The target was ribosome maturation factor RimP from Bacteroidota, possibly a single domain of it.

Target sequence: MNLEQKAANIRQMAEELISKDADAFLVDIKLKPGNNIQVFVDGDAGMPISRCIAYNRALYKQIEEAAMFNEGDFSLEVSSPGLEEPLKLTRQYLKNIGRPVEVLLKDGRKVNGKLLAAGETEVTVEETRGKGKKQEVLQHTLAYADIKSTKIQIVFN

Starting minibinder sequence: MSEQERLLEERYEELRAAQRRLSDEAIERMFFNIAQAEFGGTESAEWLREQVDRLAREARRRR

In silico complex, binder last:
Amino acid sequence: MNLEQKAANIRQMAEELISKDADAFLVDIKLKPGNNIQVFVDGDAGMPISRCIAYNRALYKQIEEAAMFNEGDFSLEVSSPGLEEPLKLTRQYLKNIGRPVEVLLKDGRKVNGKLLAAGETEVTVEETRGKGKKQEVLQHTLAYADIKSTKIQIVFN
Amino acid sequence: MSEQERLLEERYEELRAAQRRLSDEAIERMFFNIAQAEFGGTESAEWLREQVDRLAREARRRR
């Protein structure tokens, strides 16, 4: 079984495990050198350490029982994604409504603004152009199919 | 010690106790991700990094 097949199987295990909690969802899985498996989970209201620990214990046991690796020859990390990671799922967009984002479109355009809404096929971003009394507010409806990446923008004061 | 520092230390100790199989580096990576999501913000990200580094150094001295 190659690494891609192992990742797919581990993803299926993680999705099954996490689906038992209605407010939680799998974000991503990365396989790193040395059989280091990184599983990213999140929750609609957050993802506390205690839940990450519980998922880690359960998933580690399942991977071990499936004999995908030699005994002790893998490591498993379960955490929420960092703020710098692109948004991937509709549920991530929904929990971040109101936050500033940068949307990079597949055609190379960038839209910077406040995330107003997220539907099943599109998102709405409010762009503010100009300053003071000449300020213009534009709403963009962007289909997920046209989006390359969306990142939460860190604003310094 | 601030309330935020106390809570952060408590969370770190909880993670280390539960995840004895993981290397120090893996624990620090996991903890930073989870703490960043829970405690949030750019100012908090820099402060969180400093606190994680401090907590990691203290844990190593206890060995």
């Amino acid at each position: 079984m190659n690494l891609e097949q192992k990742a797919a199987n581990i993803r299926q295990m993680a999705e099954e495990l996490i689906s038992k909690d209605a407010d939680a969802f799998l974000v991503d899985i990365k396989l790193k050198p040395g059989n280091n498996i990184q599983v990213f989970v999140d929750g609609d209201a957050g993802m506390p350490i205690s839940r990450c620990i519980a998922y880690n214990r359960a998933l580690y046991k399942q991977i071990e029982e499936a004999a995908m690796f030699n005994e002790g020859d893998f490591s498993l990390e379960v955490s929420s994604p960092g703020l710098e990671e692109p948004l991937k799922l509709t549920r991530q967009y929904l929990k971040n409504i109101g936050r500033p984002v940068e949307v990079l479109l597949k055609d190379g355009r960038k839209v910077n603004g406040k995330l107003l809404a997220a539907g099943e096929t599109e998102v709405t971003v409010e762009e503010t152009r100009g300053k003071g009394k000449k300020q213009e507010v534009l709403q963009h409806t962007l289909a997920y199919a046209d989006i390359k990446s969306t990142k939460i923008q860190i604003v310094f004061n | 010690m601030s309330e935020q520092e106390r809570l952060l230390e408590e969370r770190y100790e909880e993670l280390r106790a539960a995840q004895r199989r993981l290397s120090d580096e893996a624990i620090e990576r996991m903890f930073f991700n989870i703490a960043q999501a829970e405690f949030g913000g750019t100012e908090s990200a820099e402060w969180l990094r400093e606190q994680v580094d401090r907590l990691a150094r203290e844990a190593r001295r206890r060995r």

Every statement about binding here was deduced from predicted structures, with nothing measured in an experiment.

The first variant combined A18M, in the binder's first helix, with R21K, in the loop after it, and was predicted to bind better than the starting design. A18 had touched only target I53, whereas the longer methionine reached I53, N56 and R57. K21 gave up the arginine's contact with target Y60, lying instead against G72 and S75 and hydrogen bonding to the G72 backbone. The pose shifted, adding a salt bridge from binder E14 to target R57 and a backbone hydrogen bond from binder A37 to target M47, while binder Q19 and A26 lost contacts. Neither mutation could be credited alone, and both went into the working design.

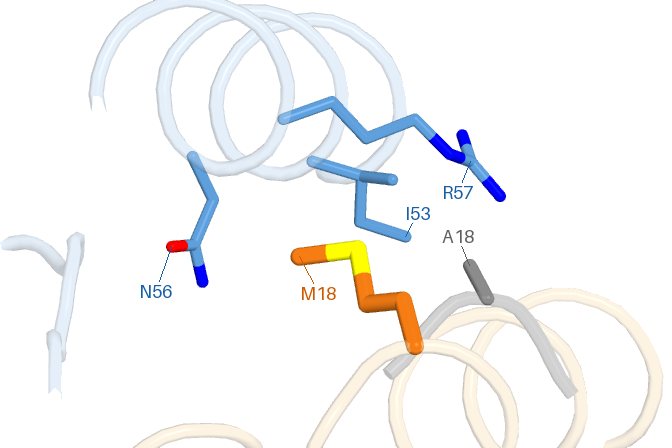
A18M beside target I53, N56 and R57, with the old side chain in gray, the new one in orange and target residues in blue. Here and below, any dashes link polar atoms that lie close in one sampled model; a bond that most other predictions lack is treated as absent in the text.

With M30Q, in the second helix, predicted affinity rose sharply. The methionine had rested on target E77 and S79. Glutamine kept the E77 contact and formed hydrogen bonds to target N56 and the backbone of V78. Binder Q19 also gained a hydrogen bond to N56, although binder L22 lost touch with E77. An amide is close to methionine in size but can both donate and accept hydrogen bonds, which probably suited this polar patch. M30Q was carried forward.

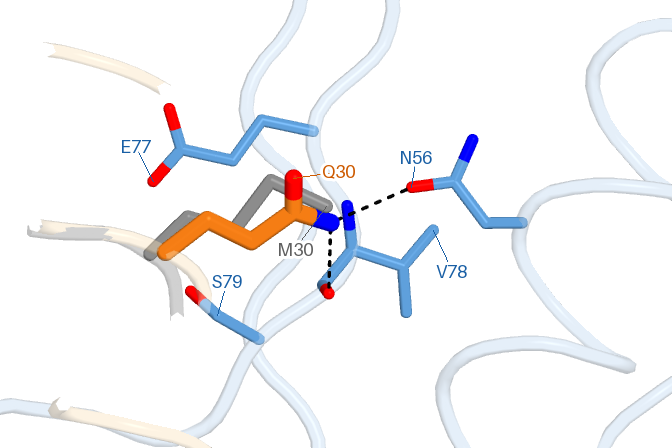
M30Q with target N56, E77, V78 and S79.

E43Q left predicted affinity about the same. The residue sat in the loop after the second helix, and neither side chain made a lasting contact with the target, so the charge had little apparent role in binding. The working design kept E43.

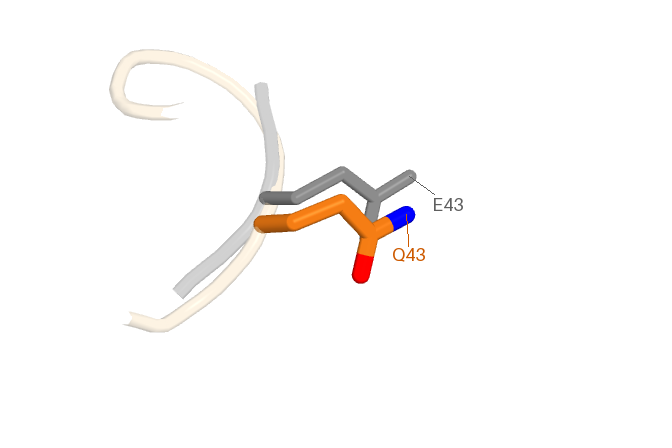
E43Q, with no target residue near enough to be shown.

A variant carrying R11L in the first helix and L22Y in the following loop was expected to be a much weaker binder. L11 lay against target I49 and S50, just as the arginine had. L22 had touched only target S75, while tyrosine spread over S75, L76 and E77 and hydrogen bonded to the backbone of the latter two. Elsewhere, binder E38 lost its backbone hydrogen bond to target M47. The richer contacts at position 22 did not explain the decline, and the two mutations' effects could not be separated. Both were dropped.

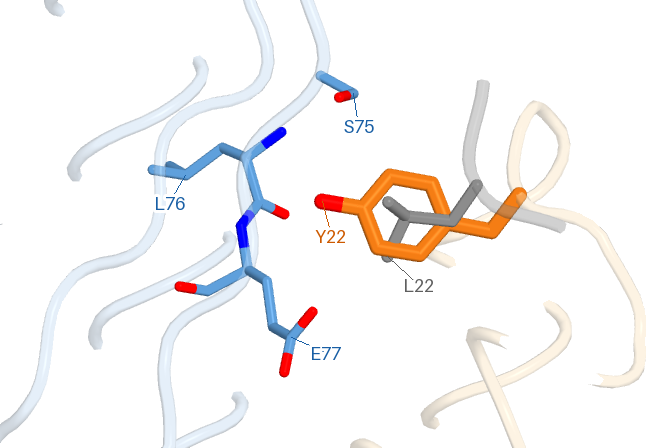
L22Y with target S75, L76 and E77.

L22R, made alone, was predicted to bind worse. Arginine retained the contact with target S75 and added a salt bridge to E77, but binder Q19 lost its hydrogen bonds to target N56 and the L76 backbone. The new charge pair may have come at the price of disturbing the loop, and L22 stayed.

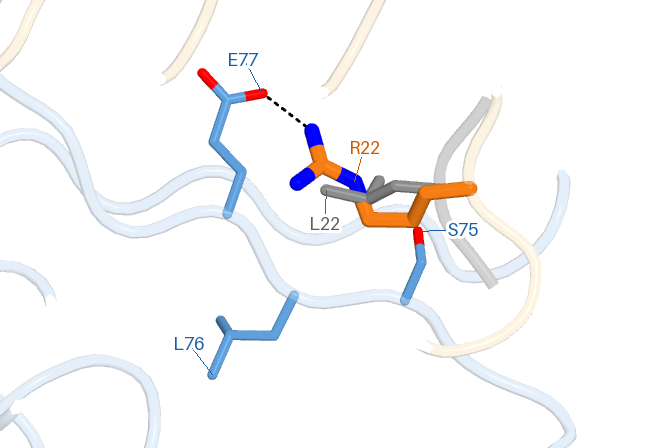
L22R with target S75, L76 and E77.

Predicted affinity was essentially unchanged by A45P, in the third helix. Alanine had only grazed target L83, and proline rested against target I154 instead. Trading one peripheral hydrophobic contact for another seemed to matter little, and the mutation was not kept.

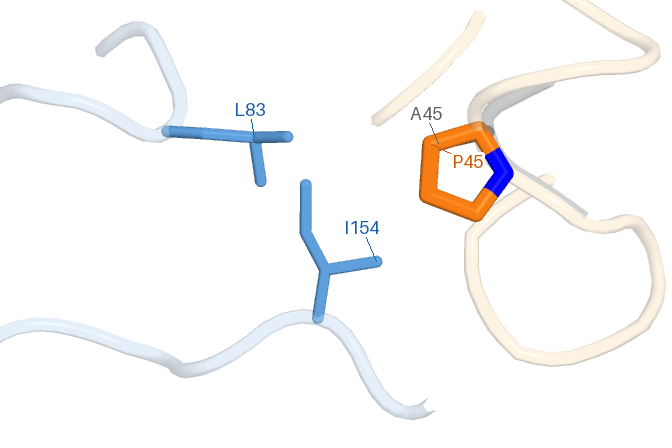
A45P with target L83 and I154.

M18A restored the starting residue at that position, and predicted affinity fell steeply. The methionine had spanned target I53, N56 and R57, and without it the complex could not be modelled with confidence. This single change suggested that the working design depended on the long side chain covering that face of the target helix, which a methyl group could not do. M18 was retained.

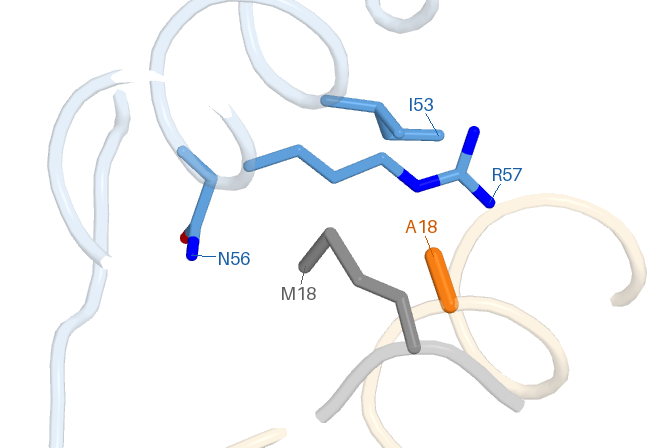
M18A with target I53, N56 and R57.

A37E and E38K, made together at the end of the second helix, were predicted to bind far worse. Both original residues had formed backbone hydrogen bonds with target M47. A37 had also nestled against M47, while E38 had touched target P48 and I49 and hydrogen bonded to the I49 backbone. The variant had no reliable pose. Added bulk at 37, where the two backbones met, or the reversed charge at 38 could each have been responsible. Neither mutation was adopted.

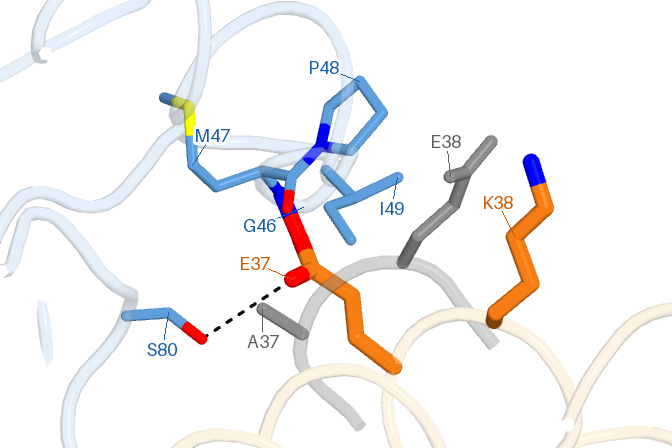
A37E and E38K with target G46, M47, P48, I49 and S80.

The E46V variant, altered in the third helix, was expected to be a weaker binder. Glutamate had lain against target F156, whereas the shorter valine found no consistent partner. The backbone hydrogen bonds from binder A37 and E38 to target M47 also disappeared. Lost reach, or valine's poorer fit to a helix, may have contributed. The working design kept E46.

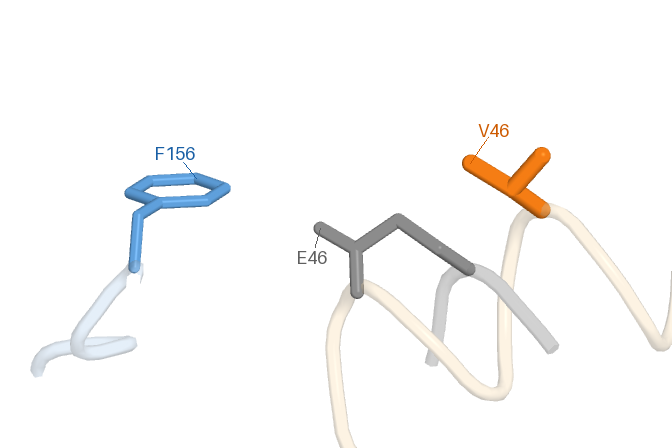
E46V with target F156.

Predicted affinity dropped a long way with A37V. Valine touched more of the target than alanine had, contacting G46, M47 and S80, but the backbone hydrogen bonds to M47 from both binder positions 37 and 38 were gone. A branched side chain probably held the two backbones apart, and crowding would also fit the earlier variant containing A37E. Alanine remained in place.

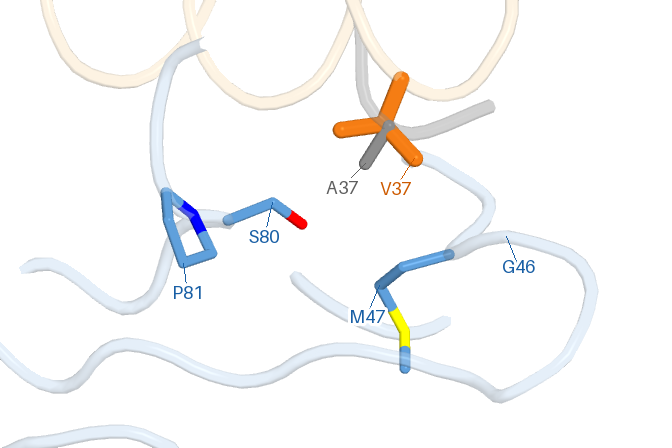
A37V with target G46, M47, S80 and P81.

E38W was predicted to bind much worse. Glutamate had sat against target P48 and I49 and hydrogen bonded to the backbone of M47 and I49, whereas the tryptophan variant could not be placed confidently. A carboxylate can accept a hydrogen bond from a backbone NH near the start of a helix, where I49 lay. Neither tryptophan nor the lysine tried earlier could do so, which offered a plausible reason for both results. E38 was kept.

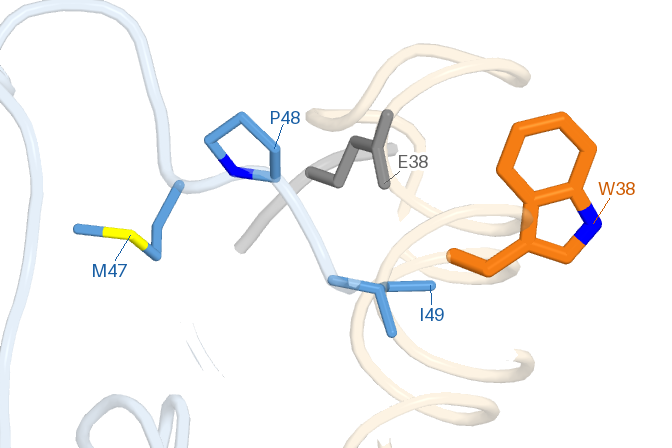
E38W, laid onto the working design's pose, with target M47, P48 and I49.

F31I, in the second helix, was expected to give a far weaker binder. The phenylalanine had leaned on target I49, and with isoleucine no dependable pose emerged. Hydrophobicity alone was apparently not enough: the broad ring may have been needed to cover I49 or to support the binder's own fold. The mutation was discarded.

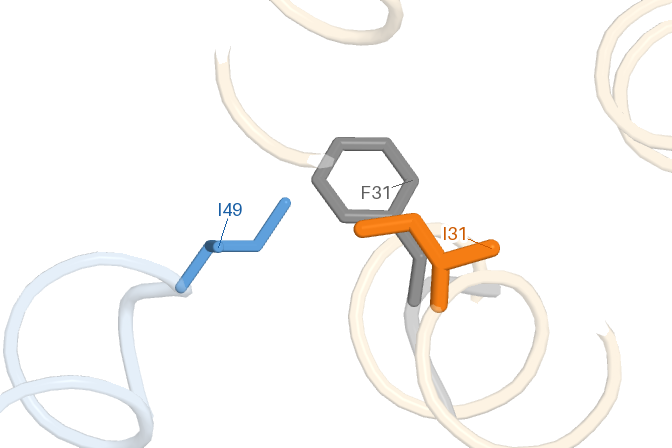
F31I with target I49.

Pairing R11F with L22M made little difference to predicted affinity. F11 kept the contacts with target I49 and S50 and added I53, while M22 touched S75 as leucine had. Binder K21 gained contacts with target D73 and F74, including a salt bridge to D73. Against this, binder L15 lost target I53, and binder A37 and E38 lost their backbone hydrogen bonds to target M47. Gains and losses may have cancelled, and the working design stood.

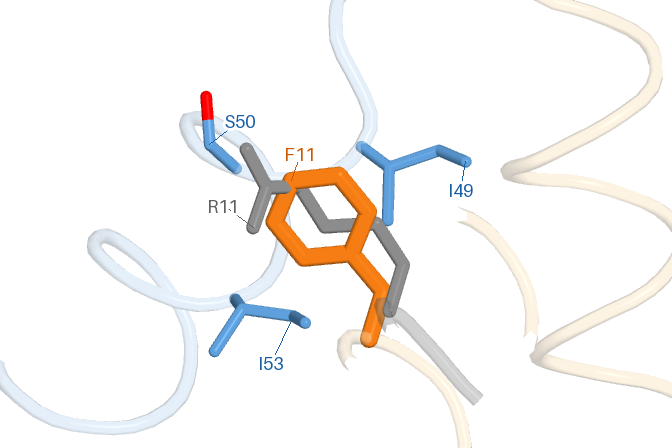
R11F with target I49, S50 and I53.

With L22N, predicted affinity fell. Leucine had sat against target S75, which the shorter, polar asparagine scarcely reached. Across the variants at this position, medium-sized nonpolar side chains seemed to suit the loop best, although methionine and tyrosine had been tried only alongside other mutations. L22 was kept.

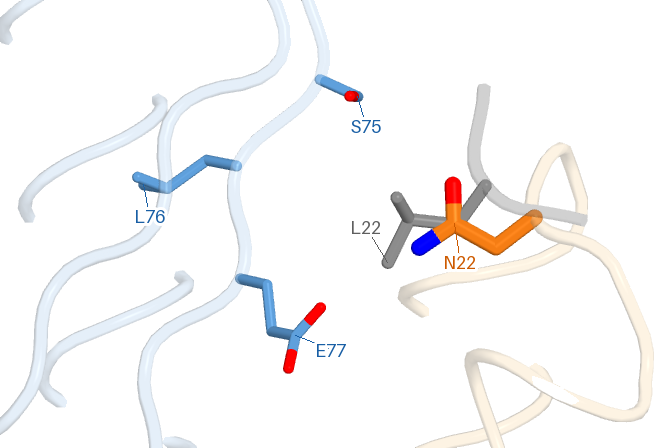
L22N with target S75, L76 and E77.

R11F on its own was predicted to bind about as well as the working design. The ring again added target I53 to the arginine's contacts with I49 and S50, and binder A37 and E38 again lost their backbone hydrogen bonds to target M47. Losing those bonds was therefore not always costly, perhaps because extra hydrophobic contact could compensate. The result also implied that L22M had been roughly neutral. R11 stayed.

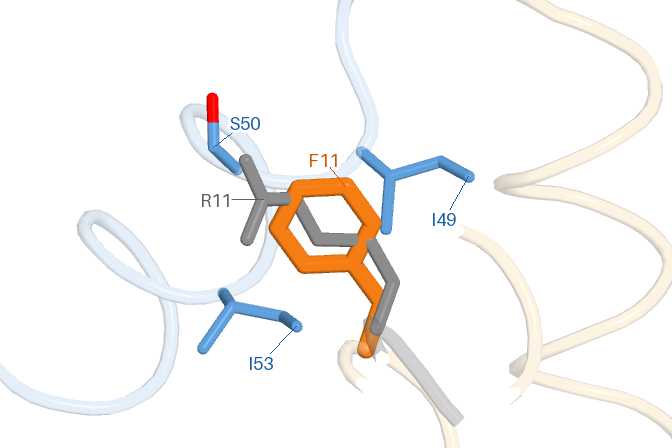
R11F with target I49, S50 and I53.

I34M, in the second helix, was expected to make a stronger binder. Both side chains contacted target I49, C52 and S79, so a change of partners did not account for the gain. The flexible, unbranched methionine may have settled more snugly between the target's helix and strand, and it generally favors a helix more than isoleucine does. I34M joined the working design.

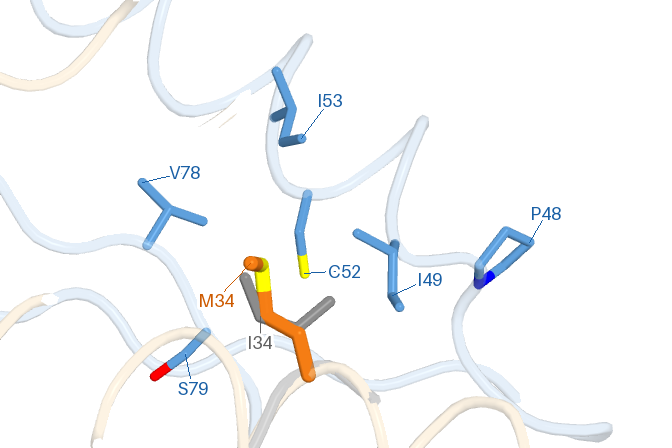
I34M with target P48, I49, C52, I53, V78 and S79.

Q30L was predicted to bind worse. Leucine rested on target E77 and S79, as the starting methionine had, and could not make glutamine's hydrogen bonds to target N56 and the V78 backbone. Binder Q19 lost its bond to N56, and binder L15 and L22 lost contact with target I53 and S75, respectively. Two nonpolar residues had now fared worse than glutamine here, supporting the inference that its hydrogen bonds mattered. Q30 was retained.

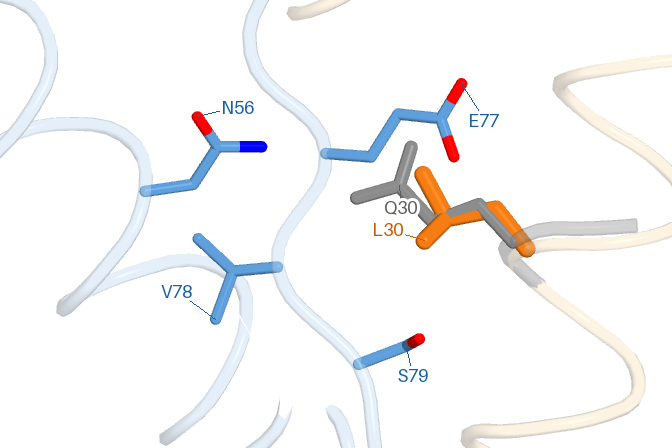
Q30L with target N56, E77, V78 and S79.

The best design overall carried A18M, R21K, M30Q and I34M. It had a confidently modelled interface and was predicted to bind far better than the starting design.

Final sequence: MSEQERLLEERYEELRAMQRKLSDEAIERQFFNMAQAEFGGTESAEWLREQVDRLAREARRRR

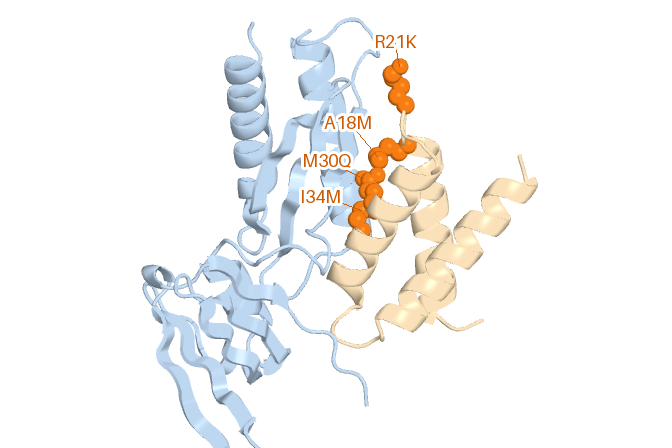
The final complex, with the target in pale blue, the binder in pale orange and side chains that differ from the start as orange spheres.

Against RimP, the predictions favored a binder that covered the helix bearing target I49, C52 and I53 with well-fitting hydrophobic side chains: a long methionine at binder position 18, an aromatic ring at 31 and a flexible methionine at 34. Target N56 and the neighboring strand called for polar partners, chiefly glutamine at binder position 30, accompanied by Q19. The target's M47 to I49 segment was best met by a small alanine at binder position 37 and glutamate at 38. Leucine or methionine suited binder position 22, and glutamate was preferred to valine at 46, while positions 11, 43 and 45 tolerated phenylalanine, glutamine and proline, respectively.

The predictions argued against shortening binder residue 18, removing the ring at 31, enlarging 37, or placing nonpolar residues at 30, tryptophan at 38, or arginine or asparagine at 22. They also gave little reason to pursue extra contacts or a salt bridge when these displaced existing hydrogen bonds.